# Design review: a nanobody against bacteriohemerythrin

The surface covered by this nanobody consisted of two helical stretches of the target and a loop near its N-terminus, with nonpolar side chains lying among polar and acidic ones. The target was bacteriohemerythrin from an uncultured Methanospirillum species, and the binder was a VHH of 113 residues. All structures and binding effects here were computed, not measured, and may be mistaken.

Target sequence: MYKSSIEMPFIVWDDLYNIGVPAIDEQHKQIVSIANRMLEALMQQKATREIPFILREMGTYADTHFRTEEEYMEKAEFPGLEDHKSLHQEFREKVARFQQKLEANDPSLTAELTIFLTTWVTEHFSMIDHQYVPALKAAGLIT

Starting binder sequence: DVQLVESGGGLVQPGGSLRLSCAASESIRINELWAWYRQGPGEQRELVAVILNPRSKFYADSVKGRFTISRDNAKNMVYLLMSNLRPEDTAVYYCNRLFGEPWGQGTQVTVSS

The two are predicted to dock like this:
Amino acid sequence: MYKSSIEMPFIVWDDLYNIGVPAIDEQHKQIVSIANRMLEALMQQKATREIPFILREMGTYADTHFRTEEEYMEKAEFPGLEDHKSLHQEFREKVARFQQKLEANDPSLTAELTIFLTTWVTEHFSMIDHQYVPALKAAGLIT
Amino acid sequence: DVQLVESGGGLVQPGGSLRLSCAASESIRINELWAWYRQGPGEQRELVAVILNPRSKFYADSVKGRFTISRDNAKNMVYLLMSNLRPEDTAVYYCNRLFGEPWGQGTQVTVSS
């Protein structure tokens, strides 16, 4: 058996996190799962082994999720679209910087990645992503 | 900078219990991860317990089942309830946000051998 029989996430999904777009909600659950993997790896002293995989998954999340989110915001004519795209660009630049730190064996990587990832999860879609929800409703893209 | 004041340490016999308190000078944000660390003589500071909320807690294997972390955001307090203490738990205990700085003075826990 290759999976643990104990699934005890640090960050528990809250239905209040749902935007109401199934694709976006699934992608948000993806990044919550990645954050939980990072915290688990930290506490099990496996961070060095896990970080390369975590960074790859963060990149995949960014490629898929930001495109999906920006398409919905564009359809809804959300006035904050460009500001939101800037946050997405910052995420991509941060992932690239973390990859450079990984290659350099930078001792600050584990802490900075953990803080960034948990901050993204706990602040971004609970506050920032909900800003576009009224525009999606007004455009009839969600109920 | 956040000012952190740990308290509640002391001298205790093996098998005893202590409740550590951590007072923060600024509001403890609901989405912040808070932790207790400890540093034994000649050792590096190690992470002991982490809390996000009552349902999201994690413990080092060495203290699992014996220590309980909790938080009271309204009072800006974080707690560590330690039970069934062992001589190996002797250390200075510190609270902080996960990977936070600066550190408080800590509170000494001494379990007689």

Numbering is sequential along each chain and follows no antibody scheme. In the starting model, the binder's CDR1 met target T118, T122 and E123. CDR2 lay across target F10 and I11 in the loop and E40 and M43 in a helix, while framework L47 also touched M43. In CDR3, F99 spanned target L42 and the other helical stretch.

## CDR3 at the helices and CDR2 at the loop

The first mutant combined L52N in CDR2 with F99Y in CDR3. Binder L52 had rested on target I11, and F99 on target L42, A111, T114 and I115. In predicted binding against the starting design, the advantage went to the start. The mutant could not be placed reliably, so its contacts were unknown. Both replacements brought polar groups to largely nonpolar contacts, and either could have been costly.

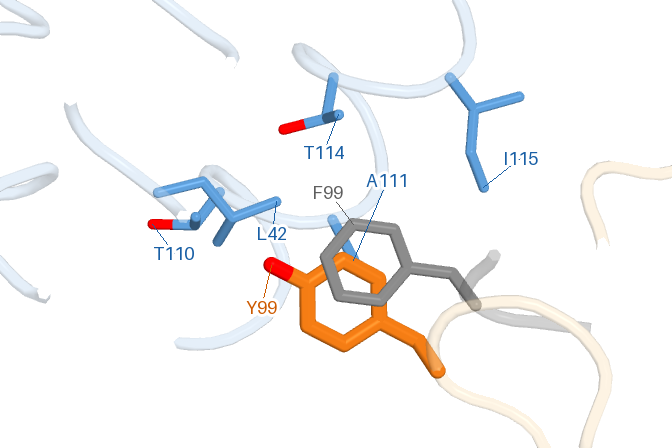
Binder F99Y near target L42, A111, T114 and I115, with the old side chain gray, the new one orange and the target's residues blue. Here and below, any dashes link polar atoms that lie close in one sampled model; only those that persist from model to model count as bonds in the text.

Y59S and F99A each removed an aromatic ring from the binder. Y59 had only grazed target M43, whereas F99 had covered the patch around target L42 and I115. Predicted affinity after the pair stood below that of the starting design. No dependable pose emerged. Alanine is too small to cover what phenylalanine did, which made F99A the likelier cause, although it was not tested alone.

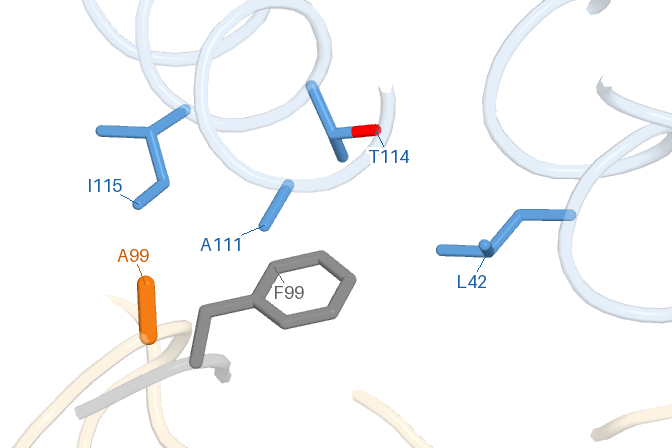
Binder F99A beside target L42, A111, T114 and I115.

S56D and F58Y both fell in CDR2. Binder S56 had lain against target F10 and hydrogen-bonded to its backbone, and F58 had touched target F10, E40 and M43. Were the starting design to take on both, the expected result would be a loss of binding. The mutant's position on the target was uncertain. Aspartate normally cannot donate a hydrogen bond as serine can, and tyrosine's hydroxyl needs room and a partner, so either might have fitted poorly.

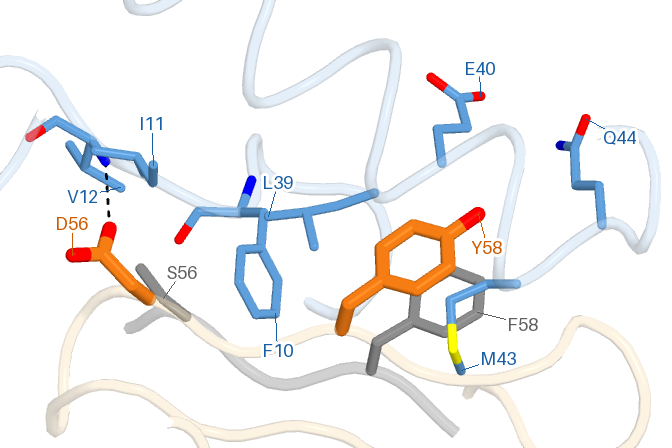
Binder F58Y and S56D with target F10, I11, V12, L39, E40, M43 and Q44.

Another CDR2 mutant paired V50L with P54E. Binder V50 had touched target M43, while P54 had no lasting contact. This mutant's modelled binding outperformed the starting design, and both replacements were carried forward in the best design so far. The binder shifted: L50 met target F10, R55 gained a salt bridge to target D14, and L47 left target M43. E54 made no steady contact. Leucine's longer reach may have helped, but an indirect effect of removing proline from the loop could not be excluded.

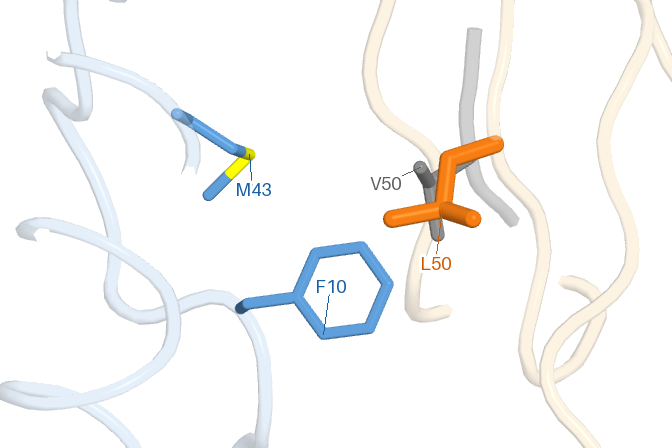
Binder V50L with target F10 and M43.

## The helix around target L42 and M43, and its neighbours

L98S changed a CDR3 leucine that had leaned on target L42. Under this replacement, predicted affinity fell sharply from that of the best design so far. The model offered no trustworthy arrangement of the complex. Because the replacement came alone, the loss belonged to position 98, probably because small, polar serine could not shield the target's leucine from water.

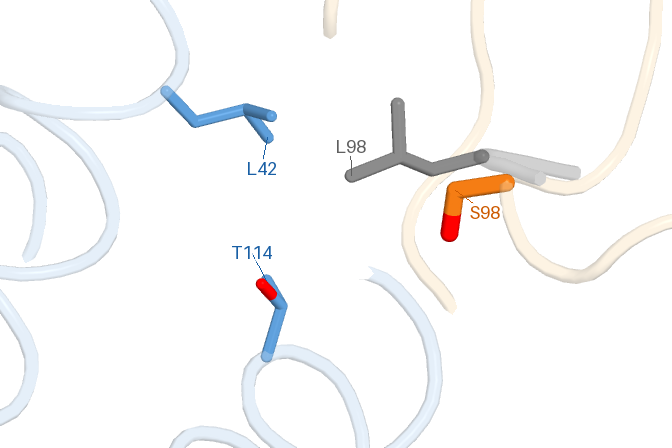
Binder L98S, laid onto the earlier design's pose, beside target L42 and T114.

F58L replaced a binder ring that by then touched target F10 and M43. Against the best design so far, the advantage in computed binding went to the mutant, and F58L was kept. L58 held on to both partners and also reached target L39 and E40. The pose moved again, bringing framework L47 onto target L42 and M43 and letting framework E46 hydrogen-bond to target Q45. Binder L33 left target T118, and the R55 salt bridge disappeared. The smaller, still nonpolar side chain may have let the binder settle more closely against this helix.

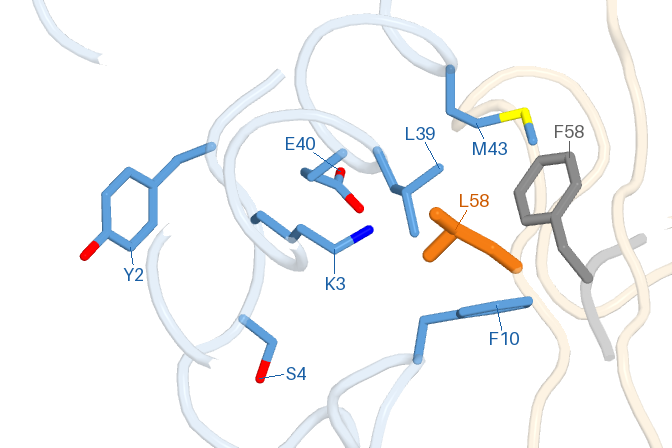
Binder F58L among target F10, L39, E40 and M43, with Y2, K3 and S4 also drawn.

N31R in CDR1 came with L50V, a return to the original valine. Binder N31 had just brushed target E123, and L50 had rested on target F10. Predicted affinity stood about level with that of the best design so far, which was retained. R31 lay against target E123 and hydrogen-bonded to the backbone of T122, while V50 touched target F10 and M43. Binder L33 regained target T118 and R55 its salt bridge, but D61 lost contact with target Q44. The replacements may have offset each other, or both may have mattered little.

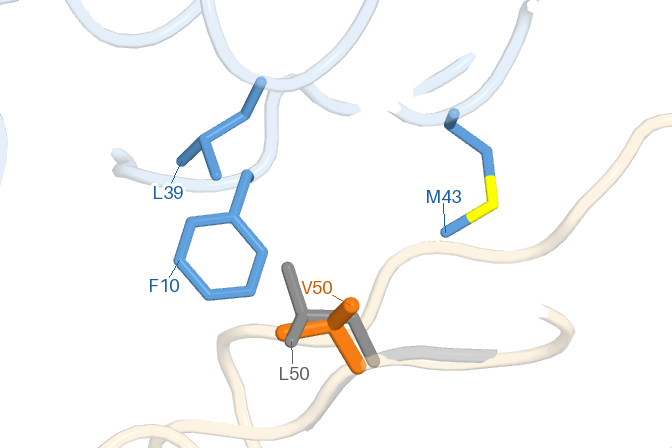
Binder L50V with target F10, L39 and M43.

L52Y and L58I altered two CDR2 leucines. At this stage binder L52 sat on target F10, and L58 on target F10, L39, E40 and M43. Adopting both was predicted to bring a large loss of binding relative to the best design so far. Y52 kept F10 and added target T122, while I58 kept its partners except L39. These modest changes did not explain so large a loss. A bulky ring at 52 or branching next to the backbone at 58 could have strained the fit.

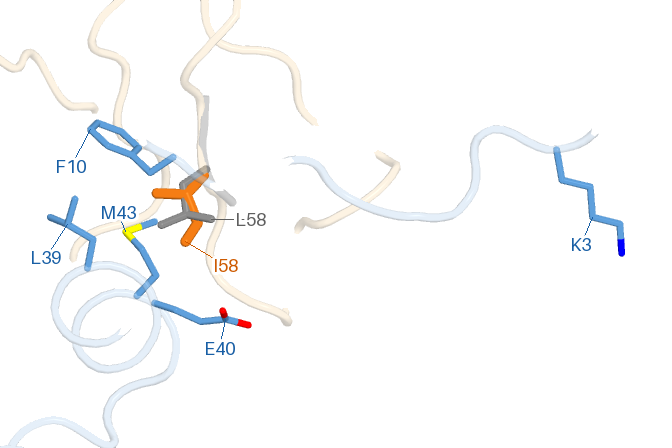
Binder L58I near target K3, F10, L39, E40 and M43.

## The target helix from A111 to T122

F99N put a small amide in place of the binder ring spanning target L42, A111, T114 and I115. In modelled binding, this mutant underperformed the best design so far by a wide margin. N99 touched only A111, and a new contact between binder L98 and target T114 evidently did not compensate. Asparagine was probably both too short and too polar for a patch rich in methyl groups.

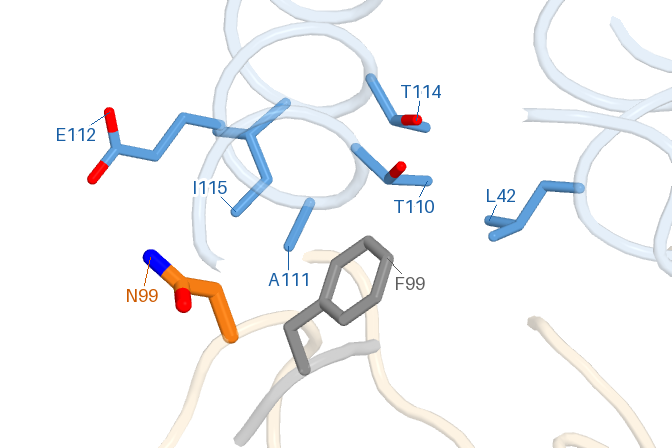
Binder F99N with target L42, T110, A111, E112, T114 and I115.

L52M exchanged the CDR2 leucine lying on target F10 for a longer, unbranched side chain. Under this replacement, predicted affinity went up, and the mutant became the best design so far. M52 stayed on F10 and extended to target T122, linking loop and helix. Tyrosine had reached the same residues in a mutant that fared much worse, albeit alongside L58I, so touching T122 was no guarantee. Methionine's flexibility may have allowed it to span the gap without strain.

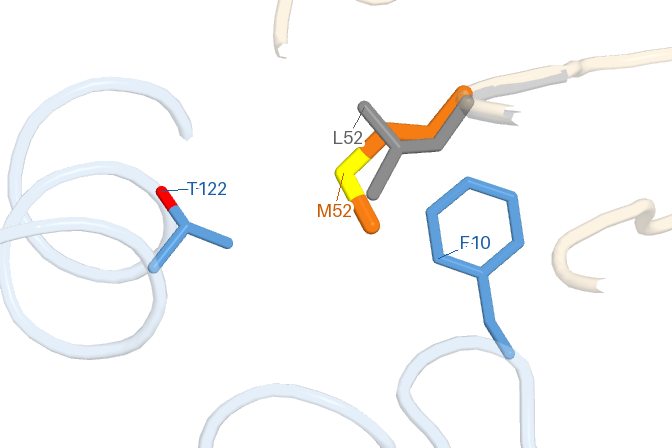
Binder L52M with target F10 and T122.

F99I placed a branched aliphatic residue where the binder's phenylalanine had covered target L42, A111, T114 and I115. Between this mutant and the best design so far, predicted binding favored the latter. I99 touched target A111, E112 and I115 but no longer L42 or T114, while binder L33 picked up I115 and L98 picked up T114 and I115. Farther away, binder L58 left target E40, Y59 lost a backbone hydrogen bond with target Q44, and D61 moved away from the like charge of E40. Nonpolar character alone seemed insufficient at 99 without the ring's breadth.

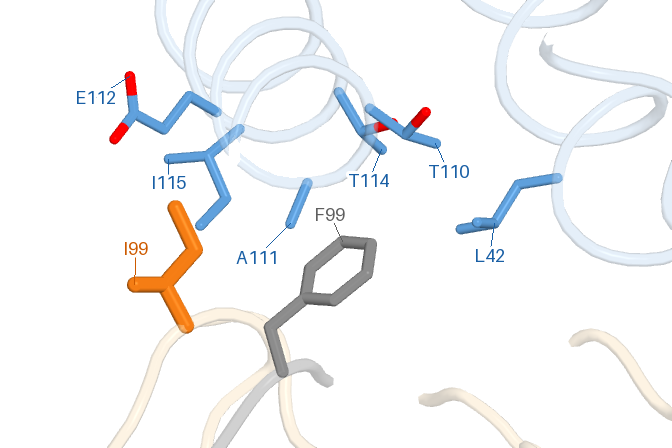
Binder F99I beside target L42, A111, E112, T114 and I115.

L58M was combined with F99L. Binder L58 had contacted target F10, L39, E40 and M43, and F99 had bridged target L42 and the A111 helix. Computed affinity afterwards stood below that of the best design so far. M58 kept the same partners, but L99 held only target A111 and T114. Backbone hydrogen bonds between binder Y59 and D61 and target Q44 were lost, and D61 again moved away from target E40. The reduced coverage pointed to F99L, in keeping with F99I, although L58M could have contributed.

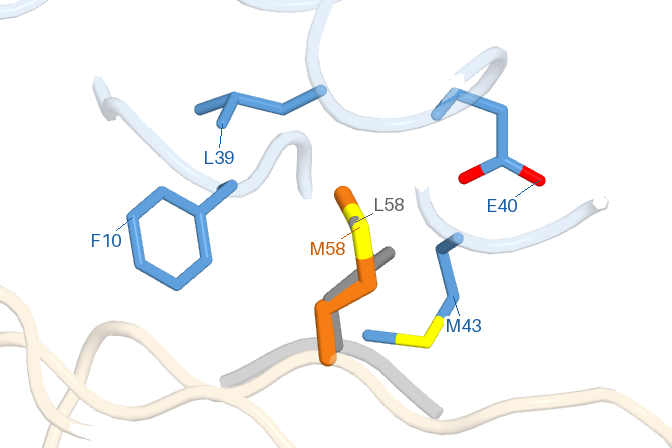
Binder L58M among target F10, L39, E40 and M43.

## Target F10 and the stretch from L39 to Q44

L50H and L98I changed the binder leucines resting on target F10 and L42, respectively. Were the best design so far to take them on, the predicted result would be a severe loss of binding. No reliable pose was available to show why. Histidine brought a polar ring to a nonpolar contact and isoleucine moved the branch point toward the backbone, but their effects could not be separated.

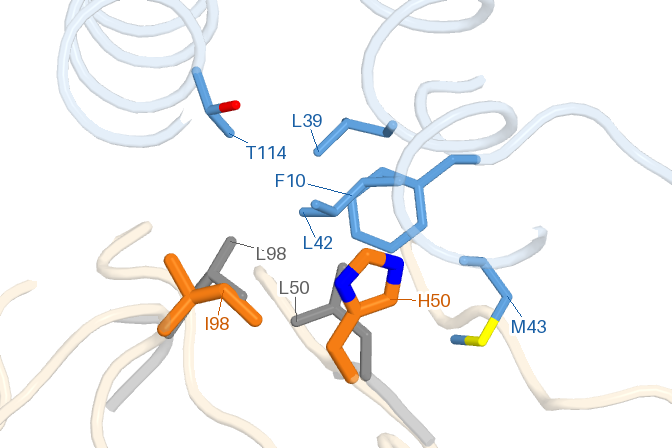
Binder L50H and L98I with target F10, L39, L42, M43 and T114.

L58N substituted an amide of similar shape for the binder leucine touching target F10, L39, E40 and M43. The mutant's predicted binding underperformed the best design so far. N58 still met F10 and M43 and formed a hydrogen bond to E40, but it lost L39. The new bond probably did not repay the cost of stripping water from an amide and giving up nonpolar contact.

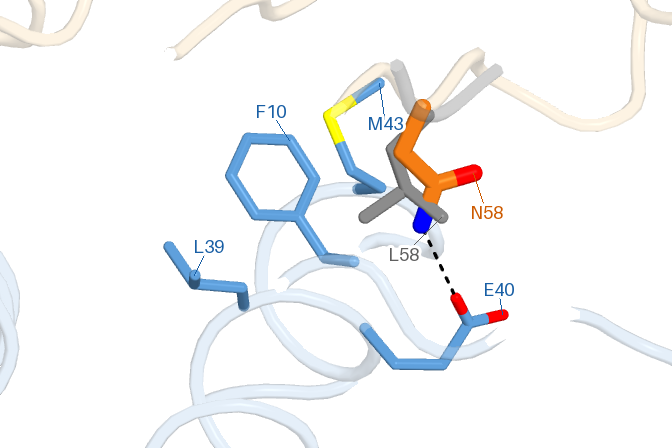
Binder L58N beside target F10, L39, E40 and M43.

L50V appeared again, now with S56N. Both original binder residues had touched target F10, and S56 had also hydrogen-bonded to its backbone. Under the pair, expected affinity went down from that of the best design so far. V50 and N56 preserved those local interactions, yet binder Y59 and D61 lost their backbone hydrogen bonds with target Q44. A subtle change in how CDR2 was seated might have been responsible, with neither replacement singled out.

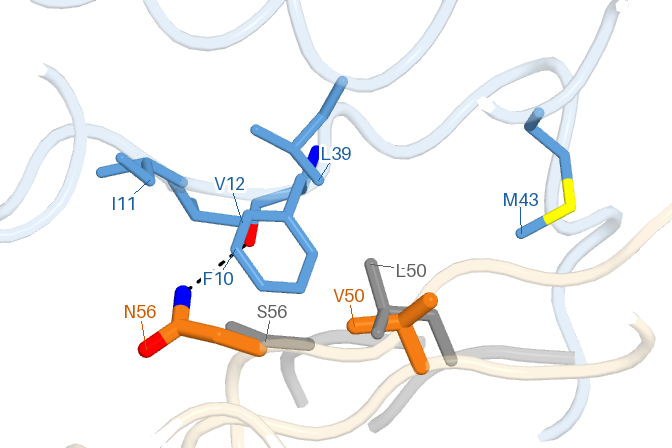
Binder S56N and L50V with target F10, I11, V12, L39 and M43.

Y59F removed the hydroxyl from a binder residue that had made a backbone hydrogen bond with target Q44. Set against the best design so far, it was roughly a tie in predicted binding and was not adopted. F59 kept the bond, while binder K64 gained packing against target E7 and L58 lost contact with target E40. The hydroxyl appeared dispensable, plausibly because the bond did not involve it.

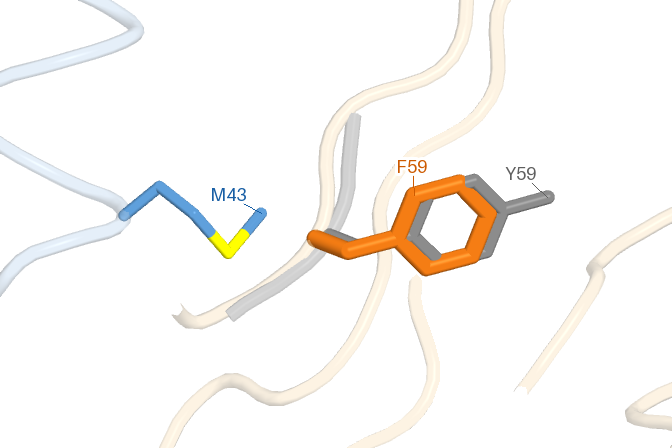
Binder Y59F near target M43.

L58R and L98W introduced larger side chains into CDR2 and CDR3. Binder L58 had sat among target F10, L39, E40 and M43, and L98 against target L42. Predicted affinity stood far below that of the best design so far. The complex could not be modelled with confidence, leaving no evidence that arginine paired with E40. A charge among nonpolar residues, crowding by tryptophan, or both could have caused the loss.

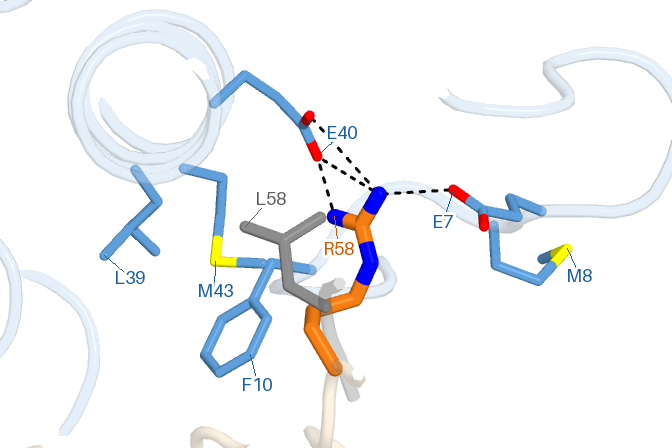
Binder L58R with target E7, M8, F10, L39, E40 and M43.

## The whole interface

The best design overall carried V50L, L52M, P54E and F58L, all in CDR2. It was predicted to bind far better than the start, and its interface was modelled with confidence.

Final binder sequence: DVQLVESGGGLVQPGGSLRLSCAASESIRINELWAWYRQGPGEQRELVALIMNERSKLYADSVKGRFTISRDNAKNMVYLLMSNLRPEDTAVYYCNRLFGEPWGQGTQVTVSS

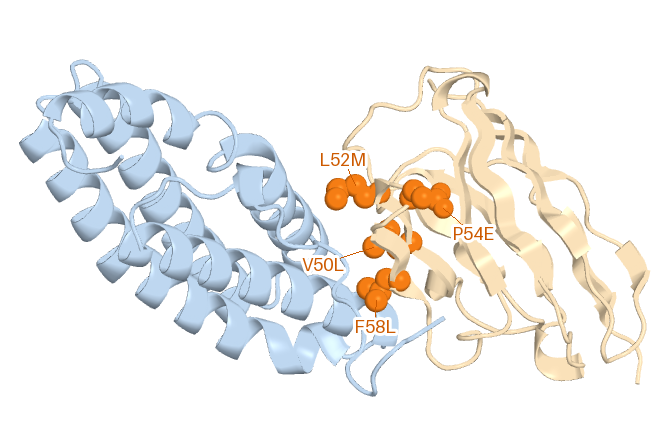
The final complex, with the target pale blue, the binder pale orange and the side chains that differ from the start as orange spheres.

The predictions favored well-fitted nonpolar side chains on two target patches. Around target F10 and M43, they preferred leucine at binder position 58 over phenylalanine or asparagine, and methionine over leucine at 52, where it also reached target T122. Leucine at 50 was less firmly supported, since it arrived with P54E and was never changed alone. On the patch formed by target L42, A111, T114 and I115, they favored keeping binder L98 and F99. Every mutant that altered either did worse, including one that simply put isoleucine at 99.

Around this core, the favored design had framework L47 on target L42 and M43, and a small serine at 56 bonded to the backbone of target F10. Binder Y59 and D61 hydrogen-bonded with target Q44 and E46 with target Q45, while K64 formed a salt bridge to target E7. The framework residues were never varied, so their contribution remained untested, as did the closeness of binder D61 to the like-charged target E40.

The predictions argued against polar replacements at binder positions 58, 98 and 99, even where a new hydrogen bond formed, and against treating nonpolar residues as interchangeable. They favored a flexible chain at 52, leucines at 58 and 98, and a broad phenyl ring at 99.